Interviewer: The target is a DUF2663 family protein from Priestia: MMENKVIDFESDETLQYILASVIKRKETVNKLKAKEKKWKILFLASVTTVISYFFFISQSGFFTTFSEFFSFLLGNMGHLMFLLLTVSLYFYTVQLQKKGEKAEKTFQDLRCEIIKRSKELWATPETWEHRKETFRWMQSTYGINLYHENK

The starting minibinder is: SEELKKDFEEDLKFNSKIVGVHVIVSILYILQKAYTAYKNNPSIEEANKITAKTAIEQILYILLIIYIAYDALKDQLEEIKEEQ

Folding the sequences together gives this model.
């Protein structure tokens, strides 16, 4: 089923489908960027916790030898579990970043194709005259620029 | 599409490896706590309680790790379903 808002602006079924598709791709990009930001904050919080913990231990009684530091670190599996969790959060944020970059490319590919083939998509004089209102609506509502590839 | 399914399989494999590493570390943690518990307690029943508590905590932790891995793949799975 086509997006109801797209139906209000375009009567042609092909245009409705293509515009709904690019809107969906933009929404996917926005969702992934928001999820990446959330998990990146969690990762940074875990790194901050690790740094603060070891700074406090260093001030409280850690001696100057590297051997004593290693013995302290490896003597408690809880330290290793938390470090593993921090590393796992890092890989998770990298995974989300890569998914977001791929989603952005997929969105831009369709957006640019719509711009390049606009005369084919808005082929009748009636649809061609209406296209600027559609472009304005897409920009104002979804932030999708159909006027120029570089914006 | 085949590219979407390939990307899903790659991410699933990677996330499964991460979950596997957490499982291994959790087992080692349980073994360390069990060894310490049996060494330091006069009662075998008390050492059993500590070991069981640790095992339950690690099971809950692993379920959380699995949930995070599923959350990472949820959007891809939904996209694959929509193509069908």
């Amino acid at each position: 089923m086509m997006e109801n808002k797209v139906i209000d602006f375009e009567s042609d079924e092909t245009l409705q489908y293509i515009l709904a598709s690019v809107i969906k791709r933009k929404e996917t990009v926005n969702k992934l960027k928001a999820k990446e930001k959330k998990w990146k904050i969690l990762f940074l919080a875990s790194v901050t916790t690790v740094i603060s913990y070891f700074f406090f231990i260093s001030q409280s009684g850690f001696f100057t030898t590297f051997s004593e530091f290693f013995s302290f670190l490896l003597g408690n599996m809880g330290h290793l579990m938390f470090l593993l969790l921090t590393v796992s959060l890092y890989f998770y944020t990298v995974q989300l970043q890569k998914k977001g970059e791929k989603a952005e490319k997929t969105f831009q590919d369709l957006r640019c194709e719509i711009i390049k083939r606009s005369k084919e998509l808005w082929a009748t004089p009636e649809t061609w005259e209406h296209r600027k209102e559609t472009f304005r609506w897409m920009q104002s509502t979804y932030g999708i620029n159909l006027y120029h590839e570089n914006k | 599409s085949e590219e979407l399914k390939k990307d899903f399989e790659e991410d699933l494999k990677f996330n499964s490896k991460i979950v596997g590493v957490h499982v291994i570390v959790s087992i080692l943690y349980i073994l360390q706590k069990a060894y310490t518990a049996y060494k330091n307690n006069p009662s075998i029943e008390e050492a059993n309680k500590i070991t069981a508590k640790t095992a339950i905590e690690q099971i809950l932790y692993i379920l959380l790790i699995i949930y995070i891995a599923y959350d990472a793949l949820k959007d891809q799975l939904e996209e694959i379903k929509e193509e069908q």

Designer: Every structure and effect on binding here is a computed estimate, not a measurement.

Interviewer: Take N15R/I68R/D75H. On the binder's first helix, Asn15 hydrogen-bonds to target Gln95. On its second, Ile68 rests against target Tyr92 and Asp75 forms a salt bridge with target Lys35. Do the changes leave predicted affinity intact?

Designer: No, it drops sharply, and no reliable complex emerges. Adding two arginines and removing an acid probably suits this lysine-rich end of the site poorly, though no single change can be blamed.

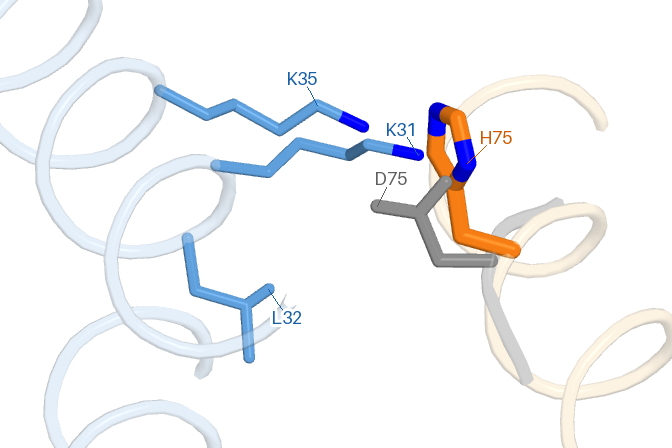
D75H overlaid on the earlier pose near target Lys31, Leu32 and Lys35, with the old side chain gray, the new one orange and target residues blue. Only one of the repeated predictions is pictured each time, with dashes for its possible hydrogen bonds; a bond that most other predictions lack is treated as absent in the text.

Interviewer: Next is D11N/Q32Y/E82D. Asp11 touches target Gln95 and pairs with Lys99, Gln32 meets the side chain and backbone of target Met77, and Glu82 pairs with target Lys24. Does this variant lose predicted affinity?

Designer: Yes, a great deal, and its placement becomes uncertain. Losing a charge, enlarging one side chain and shortening another could each disturb those contacts.

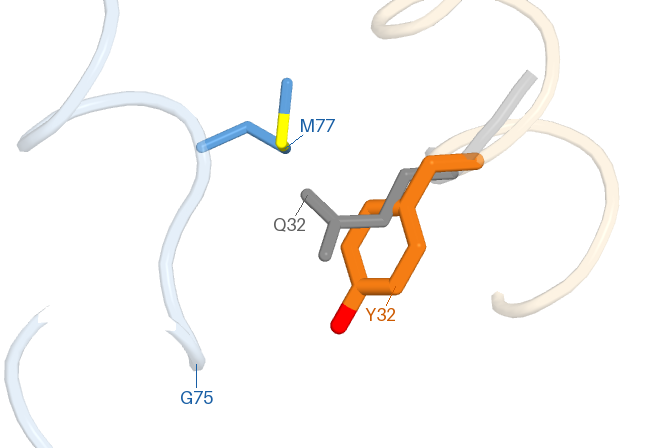
Q32Y overlaid on the earlier pose, beside target Gly75 and Met77.

Interviewer: H22M/D75Y/E82W replaces those acids facing target Lys35 and Lys24, plus His22, which lies against target Leu84 and hydrogen-bonds to Ser88. Will the modelled binder engage more strongly?

Designer: No, far less strongly, with no dependable binding position. Aromatic rings cannot make salt bridges, and methionine is a poor hydrogen-bond partner, so lost polar contacts are a plausible cause.

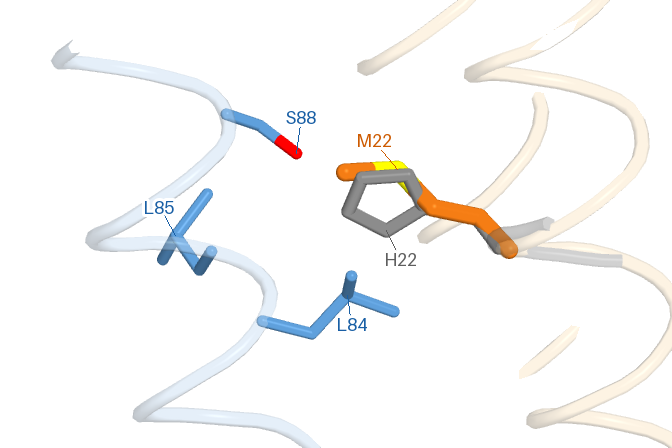
H22M overlaid on the earlier pose, near target Leu84, Leu85 and Ser88.

Interviewer: In A72S/L73I/D75R, Ala72 starts against target Tyr92, its backbone bonded to Lys99. Leu73 grazes that lysine, and Asp75 pairs with target Lys35. Can I order it without worrying about losing binding?

Designer: No, binding is predicted to fall steeply, and the complex is unresolved. Arginine may repel Lys35. Every replacement of Asp75 so far has fared badly, although always alongside other changes.

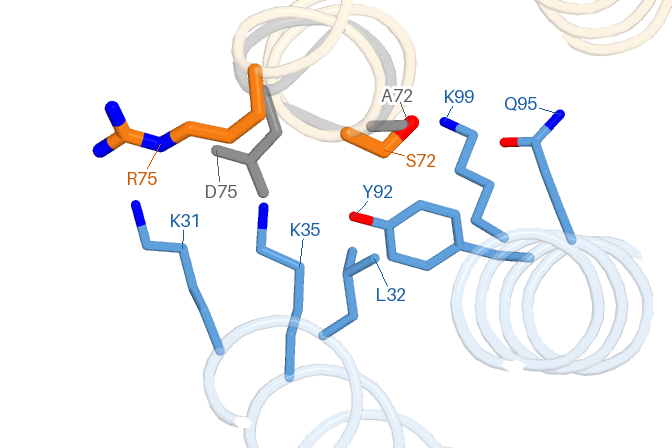
A72S and D75R overlaid on the earlier pose, near target Lys35, Tyr92, Gln95 and Lys99.

Interviewer: I68L/A72I changes two second-helix residues that touch target Tyr92. Explain whether it gains or loses affinity.

Designer: It gains predicted affinity and becomes the working design. Leu68 reaches target Trp39 as well as Tyr92, while Ile72 contacts target Tyr92, Gln95 and Leu96. Together they probably bury more of this hydrophobic patch. The gain comes despite Asp11 losing its contacts, and Asp75 switches from target Lys35 to Lys99.

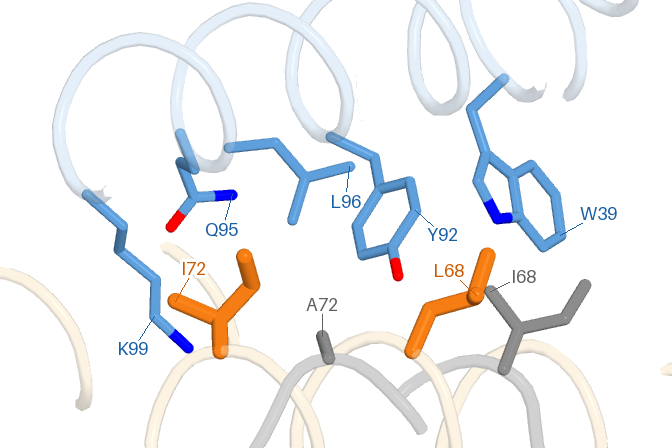
I68L and A72I with target Trp39, Tyr92, Gln95, Leu96 and Lys99.

Interviewer: Now N15L/Y29H, on the first helix. Asn15 bonds to target Gln95, and Tyr29 covers target Met77, Gly78 and Met81. How would you characterise the impact on the bound state?

Designer: It is predicted to be strongly destabilised, and the binder shifts. His29 still touches both methionines, but Leu15 only brushes target Tyr92 and cannot make the side-chain hydrogen bond. Binder Gln32 also loses its bond to the target backbone. Those losses may outweigh the new polar contacts at Asp11 and Asp71.

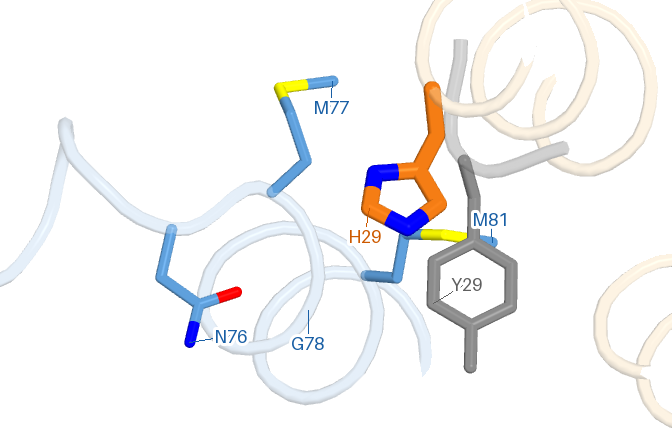
Y29H beside target Asn76, Met77, Gly78 and Met81.

Interviewer: Y29A/I65A removes that same tyrosine ring and trims Ile65, which just grazes target Leu85. Does predicted affinity stay intact?

Designer: It actually increases, making this the working design. Ala29 keeps contact with target Met77, while Ala65 has no lasting partner. Binder Tyr61 gains a hydrogen bond to the backbone of target Met81, and Leu64 takes over its contact with target Leu85. Less bulk may let the helices settle better, though the two changes' contributions cannot be separated.

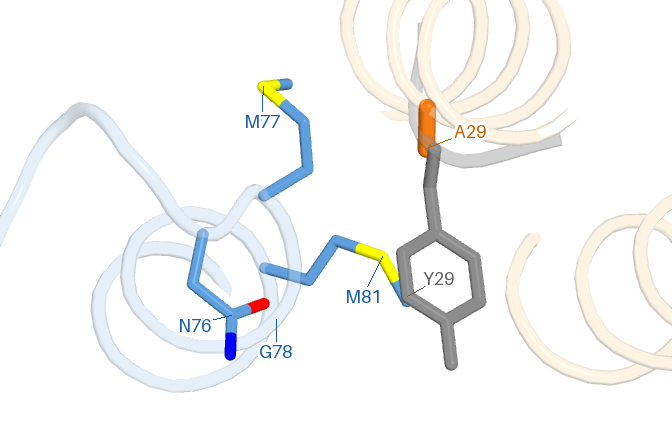
Y29A beside target Asn76, Met77, Gly78 and Met81.

Interviewer: Consider V21L/H22V/L68F. Val21 and His22 lie on target Leu84, His22 also bonds to target Ser88, and Leu68 touches target Trp39 and Tyr92. Does the variant lose predicted affinity?

Designer: Yes, it does. Phe68 adds target Leu89 to its contacts, but Leu21 has no stable partner and Val22 hardly reaches Ser88. Binder Tyr61 moves toward Leu84 and Ser88, and Leu64 leaves target Leu85. The larger ring apparently cannot offset the disruption in the middle of the interface, and may contribute to it.

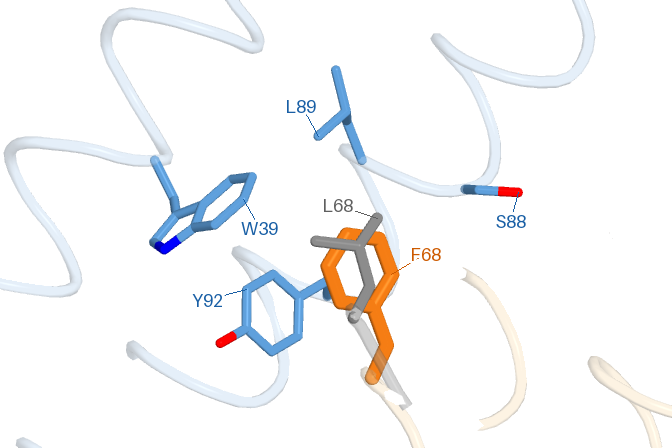
L68F among target Trp39, Ser88, Leu89 and Tyr92.

Interviewer: With F14G/Y67V/L68I, Phe14 starts against target Phe91 and Gln95, Tyr67 skims target Trp39, and Leu68 meets Trp39 and Tyr92. Will the binder engage more strongly?

Designer: No, it is expected to engage far less strongly, with no trustworthy pose. Glycine removes an aromatic contact and tends to weaken helices, making it my main suspect, though unproven.

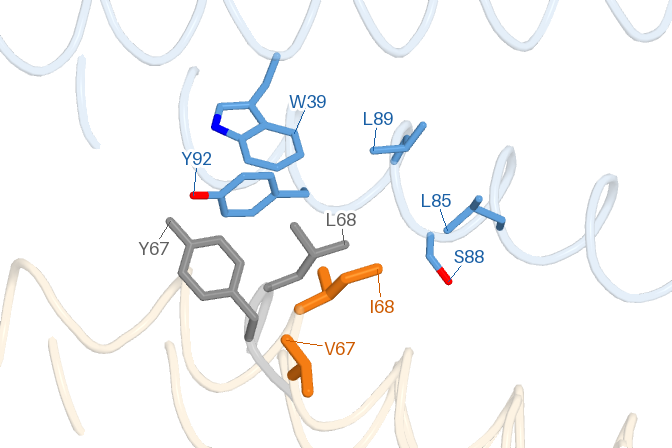
L68I and Y67V near target Trp39, Leu85, Ser88, Leu89 and Tyr92.

Interviewer: D11E/V21L/D71E lengthens three side chains. Asp11 currently has no regular partner, Val21 touches target Leu84, and Asp71 pairs with target Lys35 while touching and hydrogen-bonding to Tyr92. Can I order it without risking binding?

Designer: Going by the prediction, yes: binding should improve, and this becomes the working design. Glu11 forms a salt bridge with target Lys99, plausibly through its extra reach. Leu21 rests on Leu84 this time. Glu71 lies against target Trp39 and bonds to Lys35 through the backbone. Binder Asn15 and Ile18 now meet Tyr92, so the benefit may be spread across the interface.

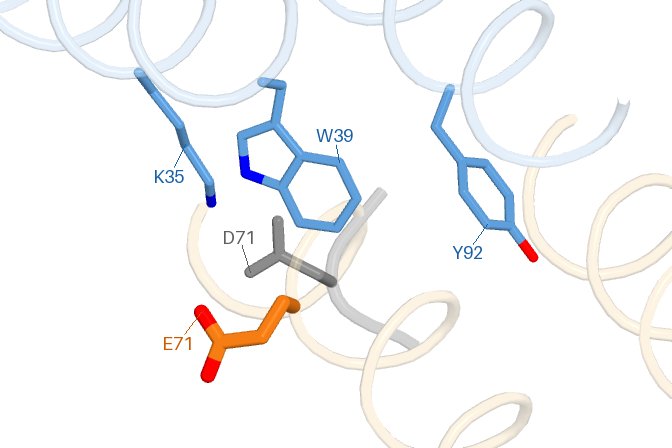
D71E with target Lys35, Trp39 and Tyr92.

Interviewer: E11D/I18F alters that Glu11 bridge to target Lys99 and the Ile18 contact with target Tyr92. Does it gain or lose affinity against the working design?

Designer: It loses much of its predicted affinity, and the binder moves. Asp11 still pairs with Lys99 and also bonds to target Gln95, but Phe18 lands on target Ser88, and binder Asn15 loses both Tyr92 and Gln95. Since earlier working designs carried Asp11, the bulky ring is the likelier culprit.

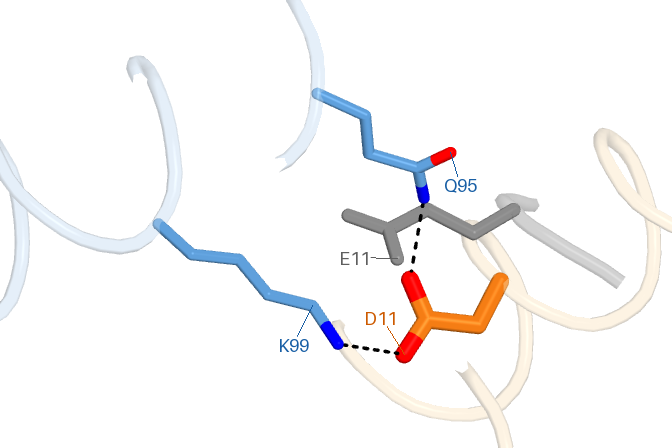
E11D beside target Gln95 and Lys99.

Interviewer: What about E11W/K13E/Q32S? Glu11 pairs with target Lys99, Lys13 has no consistent contact, and Gln32 leans on target Met77. What happens to the bound state?

Designer: It is greatly destabilised in the prediction. Trp11 spreads over target Gln95, Leu96 and Lys99, but cannot form the salt bridge. Neither Glu13 nor Ser32 holds a contact. Binder Asp7 switches from target Lys102 to Lys99, and Asn15 bonds to Tyr92 instead of Gln95. The added surface seems not to repay the lost contacts.

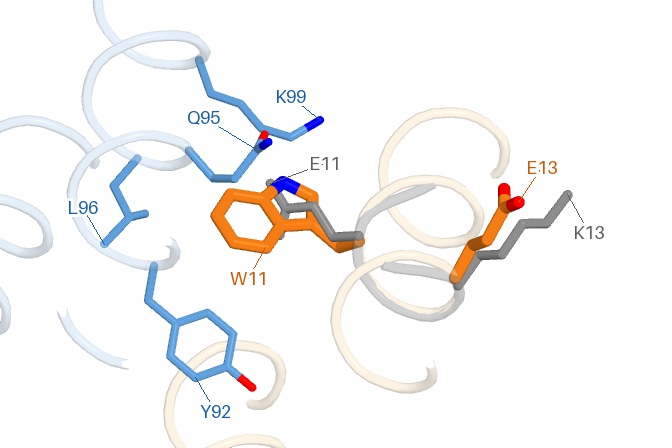
E11W and K13E near target Tyr92, Gln95, Leu96 and Lys99, with the old binder overlaid on the new pose.

Interviewer: In E3Y/L21R/E71P, Glu3 begins paired with target Lys102, Leu21 on target Leu84, and Glu71 against target Trp39 and Lys35. Is predicted affinity intact?

Designer: No, it plunges, leaving no credible arrangement. Each change has a possible cost: tyrosine removes a salt bridge, arginine puts charge on a hydrophobic surface, and proline disrupts helices.

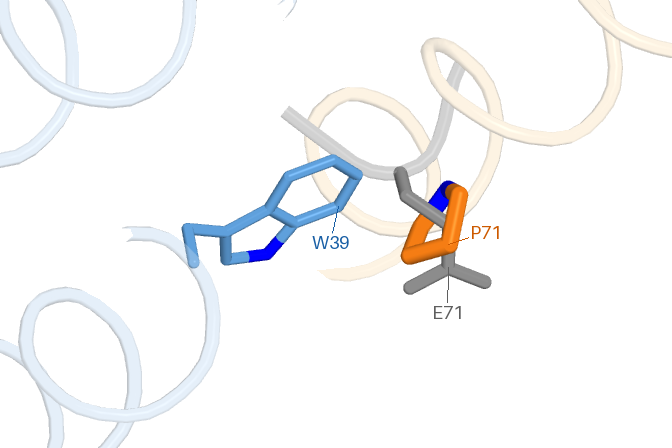
E71P beside target Trp39.

Interviewer: Take Q32E/Y61K/E71Q. Gln32 touches target Met77, Tyr61 lies on target Met81 and bonds to its backbone, and Glu71 meets target Lys35 and Trp39. Does this variant lose affinity?

Designer: Yes, heavily, according to the prediction, which cannot place it reliably. New charges at binder positions 32 and 61 probably suit the target's methionine patch poorly, and Tyr61's ring is gone.

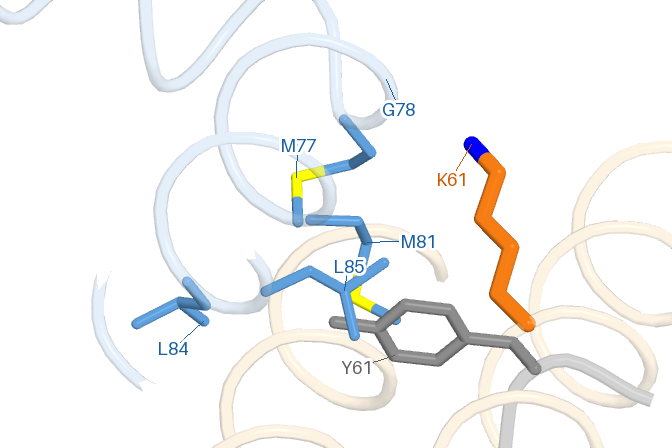
Y61K near target Met77, Gly78, Met81, Leu84 and Leu85.

Interviewer: E11W/Q32S again replaces the partners of target Lys99 and Met77, this time keeping binder Lys13. Will it engage more strongly?

Designer: No, predicted binding is again much weaker, so K13E is not needed for the loss. Trp11 covers target Gln95, Leu96 and Lys99, while Ser32 appears too short for Met77. The links from binder Asp7 to target Lys102 and from Asn15 to Gln95 vanish again. Which change matters more remains open.

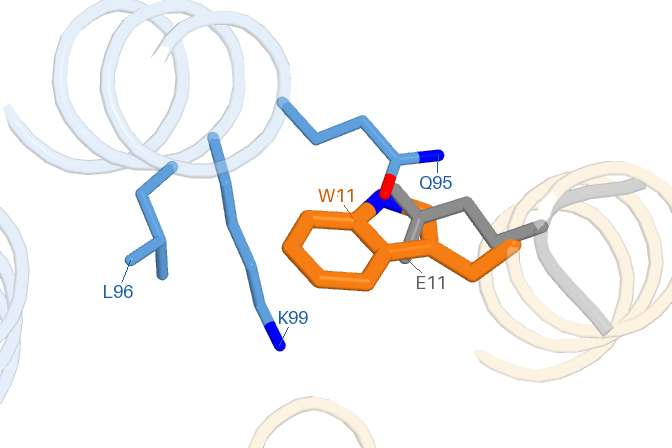
E11W with target Gln95, Leu96 and Lys99.

Interviewer: In E10K/K33A, neither original residue keeps a contact with the target. Can I order it without worrying about losing binding?

Designer: Yes, predicted binding holds about steady. Neither replacement engages the target, which probably explains the tolerance. The working design stays as it is.

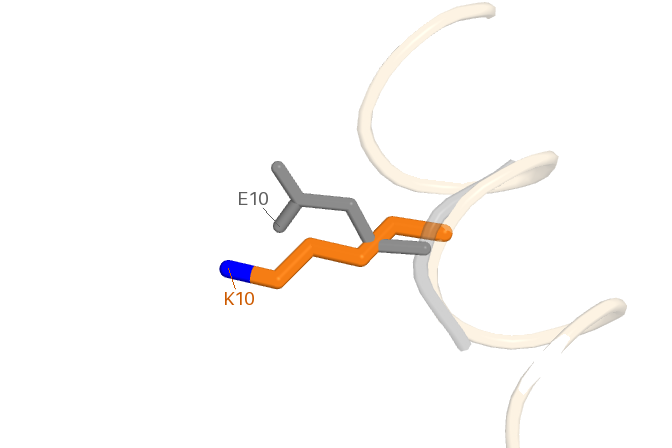
E10K, with no target residue close enough to be drawn.

Interviewer: Which design comes out best overall?

Designer: The one carrying D11E/V21L/Y29A/I65A/I68L/D71E/A72I, predicted to bind far better than the start: SEELKKDFEEELKFNSKIVGLHVIVSILAILQKAYTAYKNNPSIEEANKITAKTAIEQILYILLAIYLAYEILKDQLEEIKEEQ

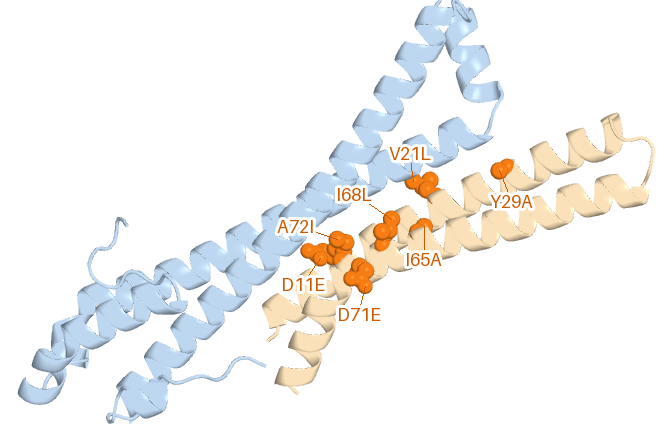
The whole final complex, with the target pale blue, the binder pale orange and side chains that differ from the start as orange spheres.

Interviewer: What does this target want from a binder?

Designer: The predictions favor a hydrophobic face with acids at one end, though the evidence comes from combined changes. Aliphatic Leu68 and Ile72 cover target Trp39 and Tyr92, helped by Ile18 and Glu71, while aromatic Phe14 meets target Phe91. Further along, binder Leu21, His22, Val25, Tyr61 and Leu64 cover the target stretch containing Met81, Leu84 and Leu85. Gln32 reaches target Met77, and small alanines serve at binder positions 29 and 65.

Among polar contacts, the predictions favor Glu3 and Asp7 facing target Lys102, Glu11 facing Lys99, Asp75 facing Lys35, and Asn15 bonding to Gln95. They argue against trading those acids for aromatic or basic residues, putting charges on the hydrophobic face, adding a ring at binder position 18, or placing glycine or proline within the contacting helices.